A tyrosine on one of the target's helices sat where the heavy-chain loops of the antibody converged, close to the target's extended N-terminal strand. The target was a transcriptional regulator from Acinetobacter, or possibly one domain of it, and the binder was an antibody Fv. Nothing here was measured: every structure and every effect on binding was predicted.

Target sequence: MNIQPIRLTKKDTAKALGLSTDGLDKLMKRDSTFPRAYKFGSSMQSKSYFDYCEILKWHESQKLMV

Starting binder: VH: QVQLVESGGGVVQPGRSLRLSCAASGFIFKNYMTHWVRQAPGKGLEWVAVIIEVLNFTSYIESVKGRFTISRDNSKNTLYLQMNSLRVEDTAVYYCALQNAWNPDENGNWGQGTLVTVSS VL: DVVMTQSPLSLAVTLGQPASISCRSTQSGDEEDPGDYLNWFQQRPGQSPRRLIYKGSNRDSGVPDRFSGSESGTDFTLKISRVEAEDVGLYYCMQVLQFPFTFGQGTKVEIK

Computed backbone of the complex, before any changes:
């Protein structure tokens, strides 16, 4: 069954990483490998989204090496 | 080979609590996202909640936020839905369903469902 | 939230004739969109739902080829080329574009 999301809102992305949205903004500034955000629509007020697969892959690349 | 068995349903009065269980065999929770989906008698399907193990993430529909908690116990290979402050509109058959967190094309499984009836 | 609207909500079909169910999404976007986020489910009487179609048009393993899915923009269609008695039941579209996931209202397919 394919019930995996295509994209995450900024709020859900921050939540998944244990961050506030401000903390996510800071992460994006300090880590050039973090996935880019995409806007829905052309307005500056449009919500930002992240690709689920990109977030998943980035998150897995950050796991502890044991 | 994955099997899902829901349990914990029953008849309860409004304002009471129930804990639903979904016992799984043949998989490791870490690699799966797991959902609760419900269906009121004679009504359509409604997605309720998800837990995504690899992201340590949960999400819920608005009508159950603050009342329902999705969780898991890895030692028992079991998914839970803790339902507090139950309302008549929560009356439904509750299904658990899983999806490989890494492979969206993989066909997943649904359980047989467990009935929750909330009535005075 | 993304709203999915199904039509018709009820459909009576003669055995061996085609059936068509429509689903419309409130989200249209750019090129990454509509087909890749839409699933179709079948629920036979007294059974759990099962997936028929994923990513708009891909049949799951074991689903007869009389079932097909197609999309145009935010409009999606499930077709049954020749309805059989076993096709009686409820059919739902479901979007997995983003949380919360949402289903259409469902379409009841009956034999007349």
């Amino acid at each position: 069954m394919n019930i995996q999301p295509i994209r995450l809102t900024k709020k859900d992305t921050a939540k998944a990483l244990g961050l506030s949205t401000d903390g996510l903004d800071k992460l994006m500034k300090r880590d050039s490998t973090f996935p880019r955000a995409y806007k829905f629509g052309s307005s500056m007020q449009s919500k930002s989204y992240f690709d689920y697969c990109e977030i998943l892959k980035w998150h897995e690349s950050q796991k502890l090496m044991v | 080979q994955v099997q899902l068995v829901e349990s914990g349903g029953g008849v309860v009065q409004p304002g009471r609590s129930l804990r639903l269980s979904c016992a799984a065999s043949g998989f490791i929770f870490k690699n799966y996202m797991t959902h609760w989906v419900r269906q009121a008698p004679g009504k359509g399907l409604e997605w309720v909640a998800v837990i995504i193990e690899v992201l340590n993430f949960t999400s819920y529909i608005e009508s159950v936020k603050g009342r329902f908690t999705i969780s898991r116990d890895n030692s028992k290979n079991t998914l839970y839905l803790q339902m507090n402050s139950l309302r008549v509109e929560d009356t439904a058959v509750y299904y658990c369903a899983l999806q490989n967190a890494w492979n969206p094309d993989e066909n997943g499984n649904w359980g047989q469902g467990t009935l929750v009836t909330v009535s005075s | 939230d993304v709203v999915m609207t199904q039509s018709p909500l009820s459909l009576a079909v003669t055995l061996g004739q085609p059936a068509s169910i429509s689903c419309r999404s409130t989200q249209s976007g750019d090129e990454e969109d509509p087909g890749d986020y839409l699933n179709w489910f079948q629920q036979r009487p007294g059974q759990s739902p099962r997936r028929l179609i994923y990513k708009g048009s891909n049949r799951d393993s074991g689903v007869p080829d009389r079932f097909s899915g197609s999309e145009s923009g935010t409009d999606f269609t499930l077709k049954i080329s020749r309805v059989e008695a076993e096709d009686v039941g409820l059919y739902y579209c479901m979007q997995v574009l983003q949380f919360p996931f949402t289903f259409g209202q469902g379409t009841k397919v009956e034999i007349k």

Numbering runs sequentially along each chain rather than by an antibody scheme. Binder residues are marked VH or VL, and unmarked residues belong to the target. At the start, VH CDR-H2 lay against the helical residues A16, L56, H59 and that tyrosine, Y52, while VL CDR-L3 followed the strand from I3 to L8.

In our computational screen, Q to E at VL position 98 was predicted to strengthen binding. This CDR-L3 glutamine had packed against R7 and hydrogen-bonded to it. The glutamate instead formed a salt bridge with K47 and a hydrogen bond to Y49. A negative charge plausibly suited this basic patch, outweighing lost contacts elsewhere with M1, I3 and I6. The mutant became the running best.

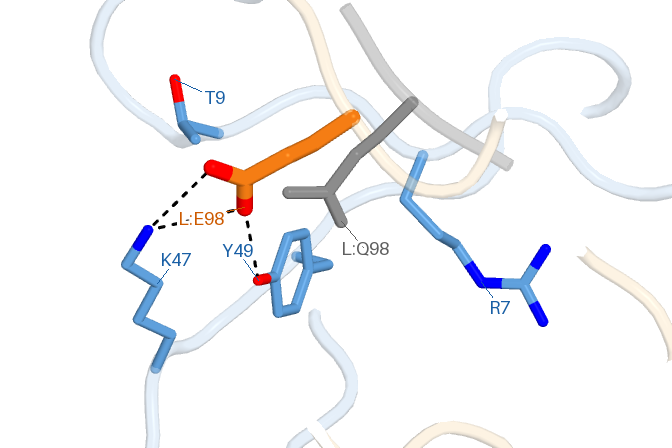
Q to E at VL position 98 near target R7, K47 and Y49, with the old side chain gray, the new one orange and target residues blue. Only one of the repeated predictions is pictured each time, with dashes for its possible hydrogen bonds; a bond that most other predictions lack is treated as absent in the text.

The complex bearing V to Q at VL position 96 was predicted to be tighter than the running best. The CDR-L3 valine had rested on Q4, whereas the glutamine only brushed P5 and I6. These contacts did not explain the gain. The mutation was carried forward alongside VL E98.

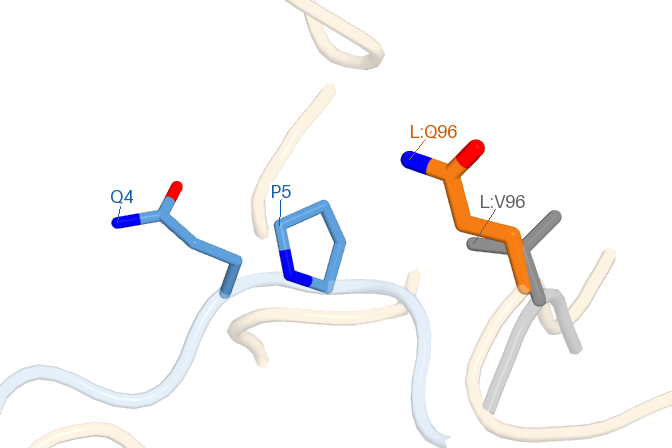
V to Q at VL position 96, beside target Q4 and P5.

F to S at VL position 99 was likely a large setback for predicted binding. The phenylalanine, also in CDR-L3, had covered I6 and L8, and the serine mutant could not be placed reliably on the target. A small polar side chain presumably left those hydrophobic residues without a partner.

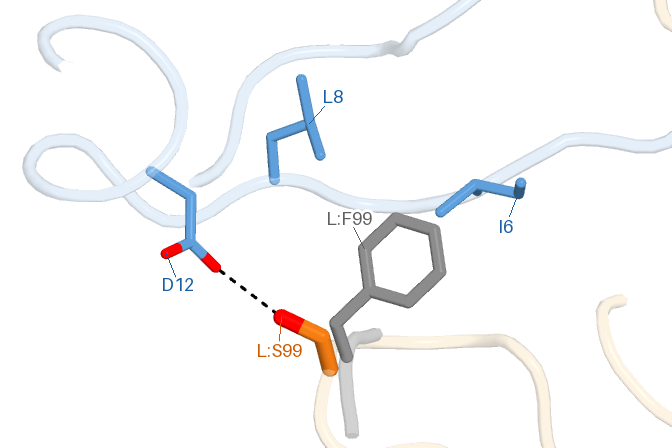
F to S at VL position 99, with target I6, L8 and D12.

For I to T at VH position 52, the prediction was a steep regression from the running best. This CDR-H2 isoleucine had packed against the target's Y52, and with threonine no dependable binding arrangement emerged. Shortening the side chain and adding a hydroxyl probably spoiled a nonpolar contact with the ring.

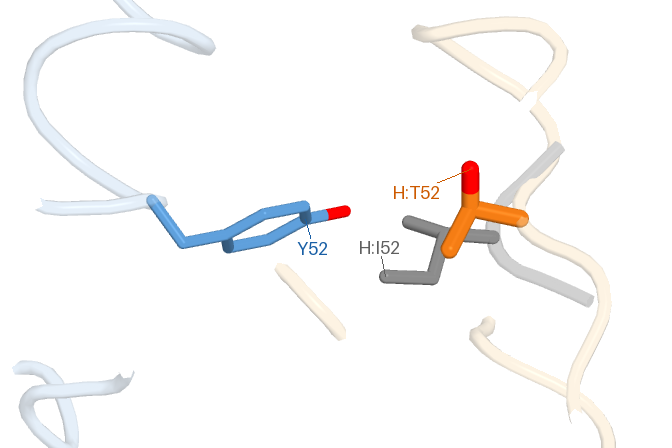
I to T at VH position 52, next to target Y52.

F to N at VL position 101 was predicted to weaken binding greatly. The CDR-L3 phenylalanine had lain against I6, while the asparagine left the model of the complex uncertain. A small amide was apparently a poor neighbour for an aliphatic side chain.

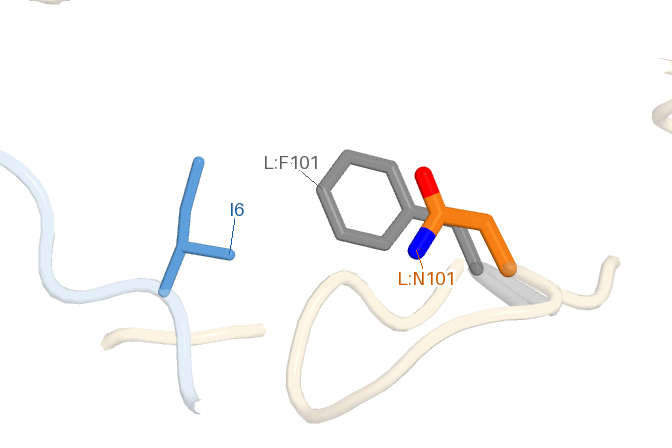
F to N at VL position 101, next to target I6.

With L to I at VL position 97, the modelled complex was looser than with the running best. Both side chains packed on R7, but the backbone-to-backbone hydrogen bond between CDR-L3 and R7 disappeared. Branching close to the main chain may have disturbed that pairing. VH P104 also left Y52, and new contacts from VL Q27 to Y49 and VL Q96 to Q4 evidently did not compensate.

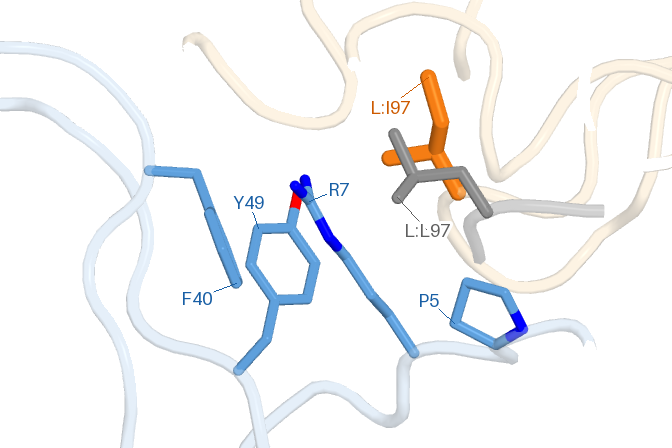
L to I at VL position 97, with target P5, R7, F40 and Y49.

Q to F at VL position 27 was expected to be a setback. The CDR-L1 glutamine had grazed R7 and F40, but the phenylalanine held no lasting contact with the target. VH P104 gained packing on P5 and VL Y37 a hydrogen bond to R7, so the contacts gave no clear reason for the decline.

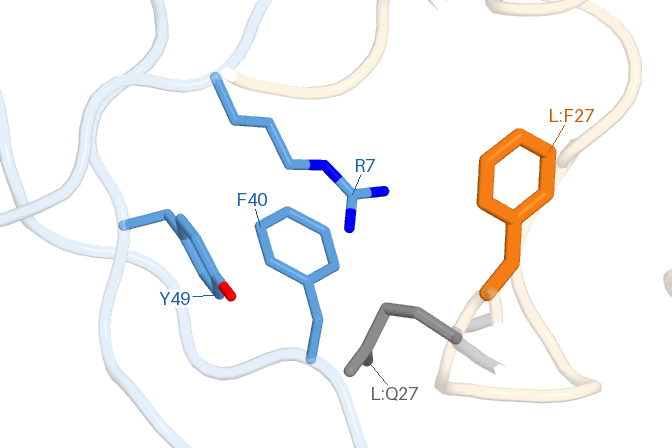
Q to F at VL position 27, with target R7, F40 and Y49.

For K to L at VL position 55, the computed result was a major regression. The CDR-L2 lysine had touched Q4 only lightly, yet the leucine mutant found no convincing position on the target. So faint a contact hardly accounted for this, although leucine may have been ill suited to polar surroundings.

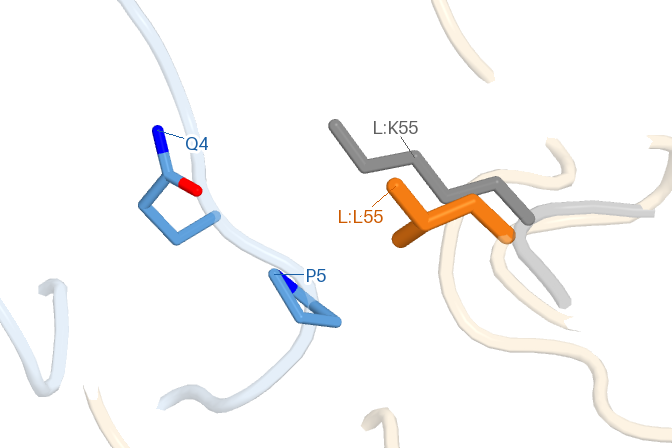
K to L at VL position 55, laid onto the earlier design's pose, with target Q4 and P5.

Our screen predicted that L to W at VH position 55 would sharply weaken binding. This CDR-H2 leucine had nestled among the target's Y52, I55, L56 and H59. With tryptophan, the complex could not be modelled with confidence, suggesting that the bulky indole did not fit this helical surface.

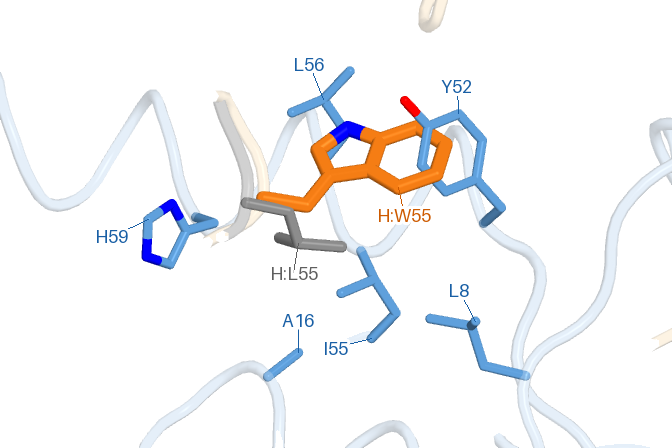
L to W at VH position 55, laid onto the earlier design's pose, with target A16, Y52, I55, L56 and H59.

The complex bearing M to Y at VH position 33 was predicted to be far looser than the running best. The CDR-H1 methionine had reached both I6 and Y52, bridging strand and helix. The tyrosine mutant had no trustworthy pose, perhaps because a rigid ring could not follow the path of the flexible methionine.

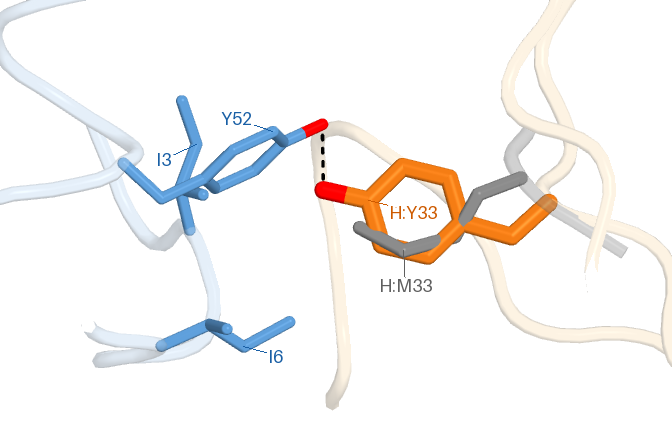
M to Y at VH position 33, with target I3, I6 and Y52.

F to V at VL position 101 was a setback in the predictions. Valine packed on P5 instead of I6, and the binder shifted, with VH P104 also leaving I6 and VL D30 meeting F40. Together with the more damaging asparagine, this suggested that nonpolar character helped here, but that reaching I6 took a larger side chain.

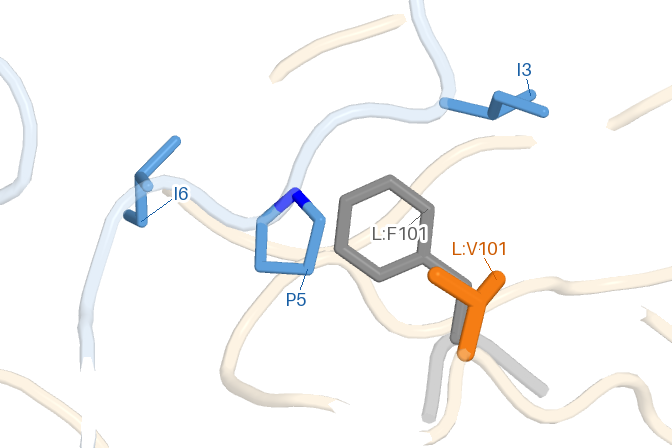
F to V at VL position 101, with target I3, P5 and I6.

For D to E at VL position 30 together with Q to V at VL position 96, the prediction was a large regression. In CDR-L1, the aspartate's faint contact with I3 gave way to no persistent contact. The restored valine skimmed P5, I6 and R7, much like the glutamine. The binder shifted, bringing VH P104 onto P5 and VL Y37 onto R7. Undoing the earlier gain at VL position 96 probably contributed, but the glutamate was never tested alone.

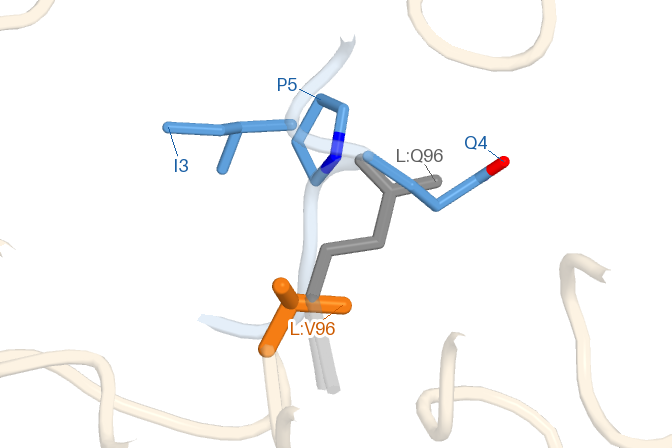
Q to V at VL position 96, with target I3, Q4 and P5.

G to M at VL position 29 was predicted to leave binding about unchanged. The CDR-L1 glycine had lain just within reach of F40, and the methionine did not settle against the target. The added side chain seemed to offer nothing, and the running best stayed as it was.

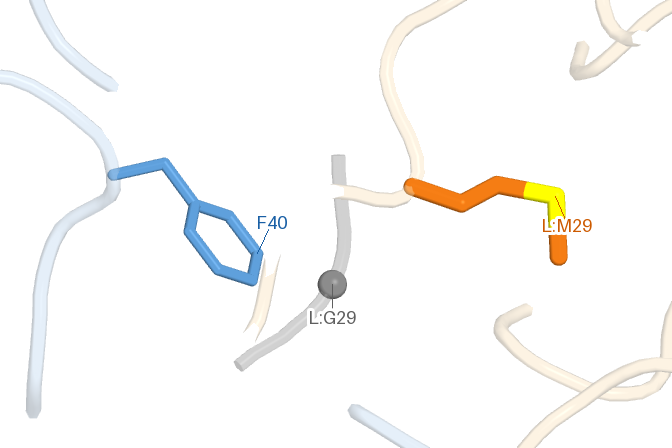
G to M at VL position 29, near target F40.

The complex bearing P to L at VH position 104 and D to N at VH position 105 was predicted to be tighter than the running best. The CDR-H3 proline had packed on I6, Y52 and C53. Leucine kept I6 and Y52, added I3 and Q4, and made a backbone hydrogen bond to Q4. The aspartate had scarcely met Q4, whereas asparagine hydrogen-bonded to the backbone of N2 and Q4 and packed on I3. VL Y54 also reached M1.

Both mutations supplied hydrogen-bond donors, a backbone NH absent from proline and a side-chain amide absent from aspartate, which plausibly suited the exposed strand. Neither could be credited alone, and both entered the running best.

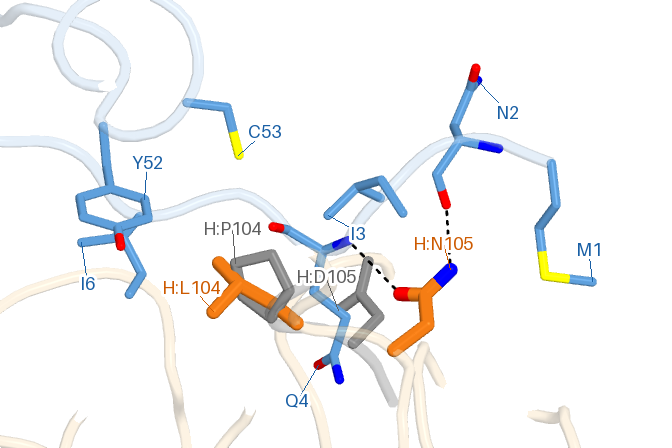
P to L at VH position 104 and D to N at VH position 105, with target N2, I3, Q4, I6 and Y52.

L to I at VH position 55 combined with L to R at VH position 104 was expected to be a severe setback. Isoleucine retained Y52 but lost A16, L56 and H59. Arginine hydrogen-bonded to the Q4 backbone and packed along Q4 to I6, but gave up I3 and Y52. VH M33 and VH A101 altered their contacts around Y52, and VH W102 left E60. The grip on the helices appeared to loosen despite a new salt bridge from VL D36 to R7, though the two mutations' effects could not be separated.

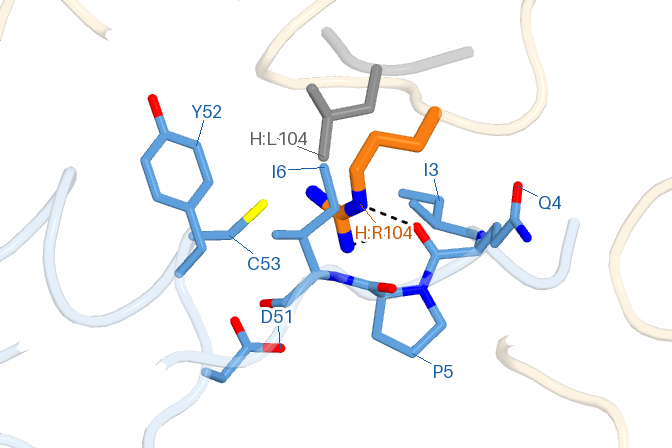
L to R at VH position 104, with target I3, Q4, P5, I6 and Y52.

The best design overall therefore carried VL Q96, VL E98, VH L104 and VH N105. It was predicted to bind far better than the start, with moderate confidence in the modelled interface. In this model, the salt bridge from VL E98 went to R7 rather than K47.

Final binder: VH: QVQLVESGGGVVQPGRSLRLSCAASGFIFKNYMTHWVRQAPGKGLEWVAVIIEVLNFTSYIESVKGRFTISRDNSKNTLYLQMNSLRVEDTAVYYCALQNAWNLNENGNWGQGTLVTVSS VL: DVVMTQSPLSLAVTLGQPASISCRSTQSGDEEDPGDYLNWFQQRPGQSPRRLIYKGSNRDSGVPDRFSGSESGTDFTLKISRVEAEDVGLYYCMQQLEFPFTFGQGTKVEIK

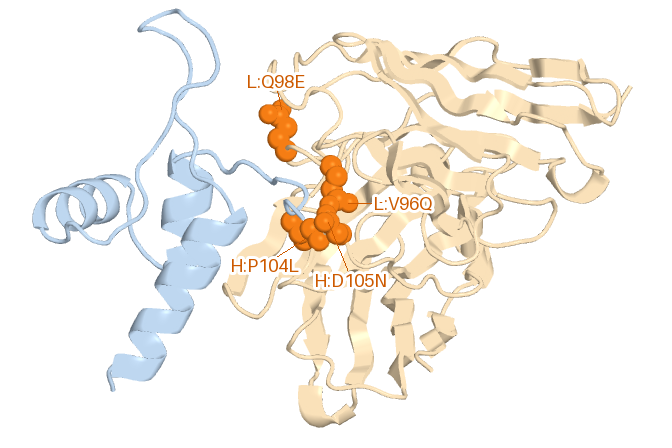
The whole final complex, with the target pale blue, the binder pale orange and side chains that differ from the start as orange spheres.

The predictions favored a binder that held both the helices and the N-terminal strand. Around target Y52 and L56, they favored nonpolar side chains of moderate size: VH M33, VH I52 and VH L55. Target I6 and L8 were best covered by phenylalanines at VL positions 99 and 101. Along the strand, the preferred partners were VL L97, with its backbone bond to R7, and the pair VH L104 and VH N105 against N2 to Q4. An acidic side chain at VL position 98 suited the basic patch, while VL Q27, VL K55 and VL Q96 were worth keeping for less evident reasons. The changes to avoid were bulky rings at VH positions 33 and 55, smaller or polar replacements at the hydrophobic contacts, and isoleucine at VL position 97.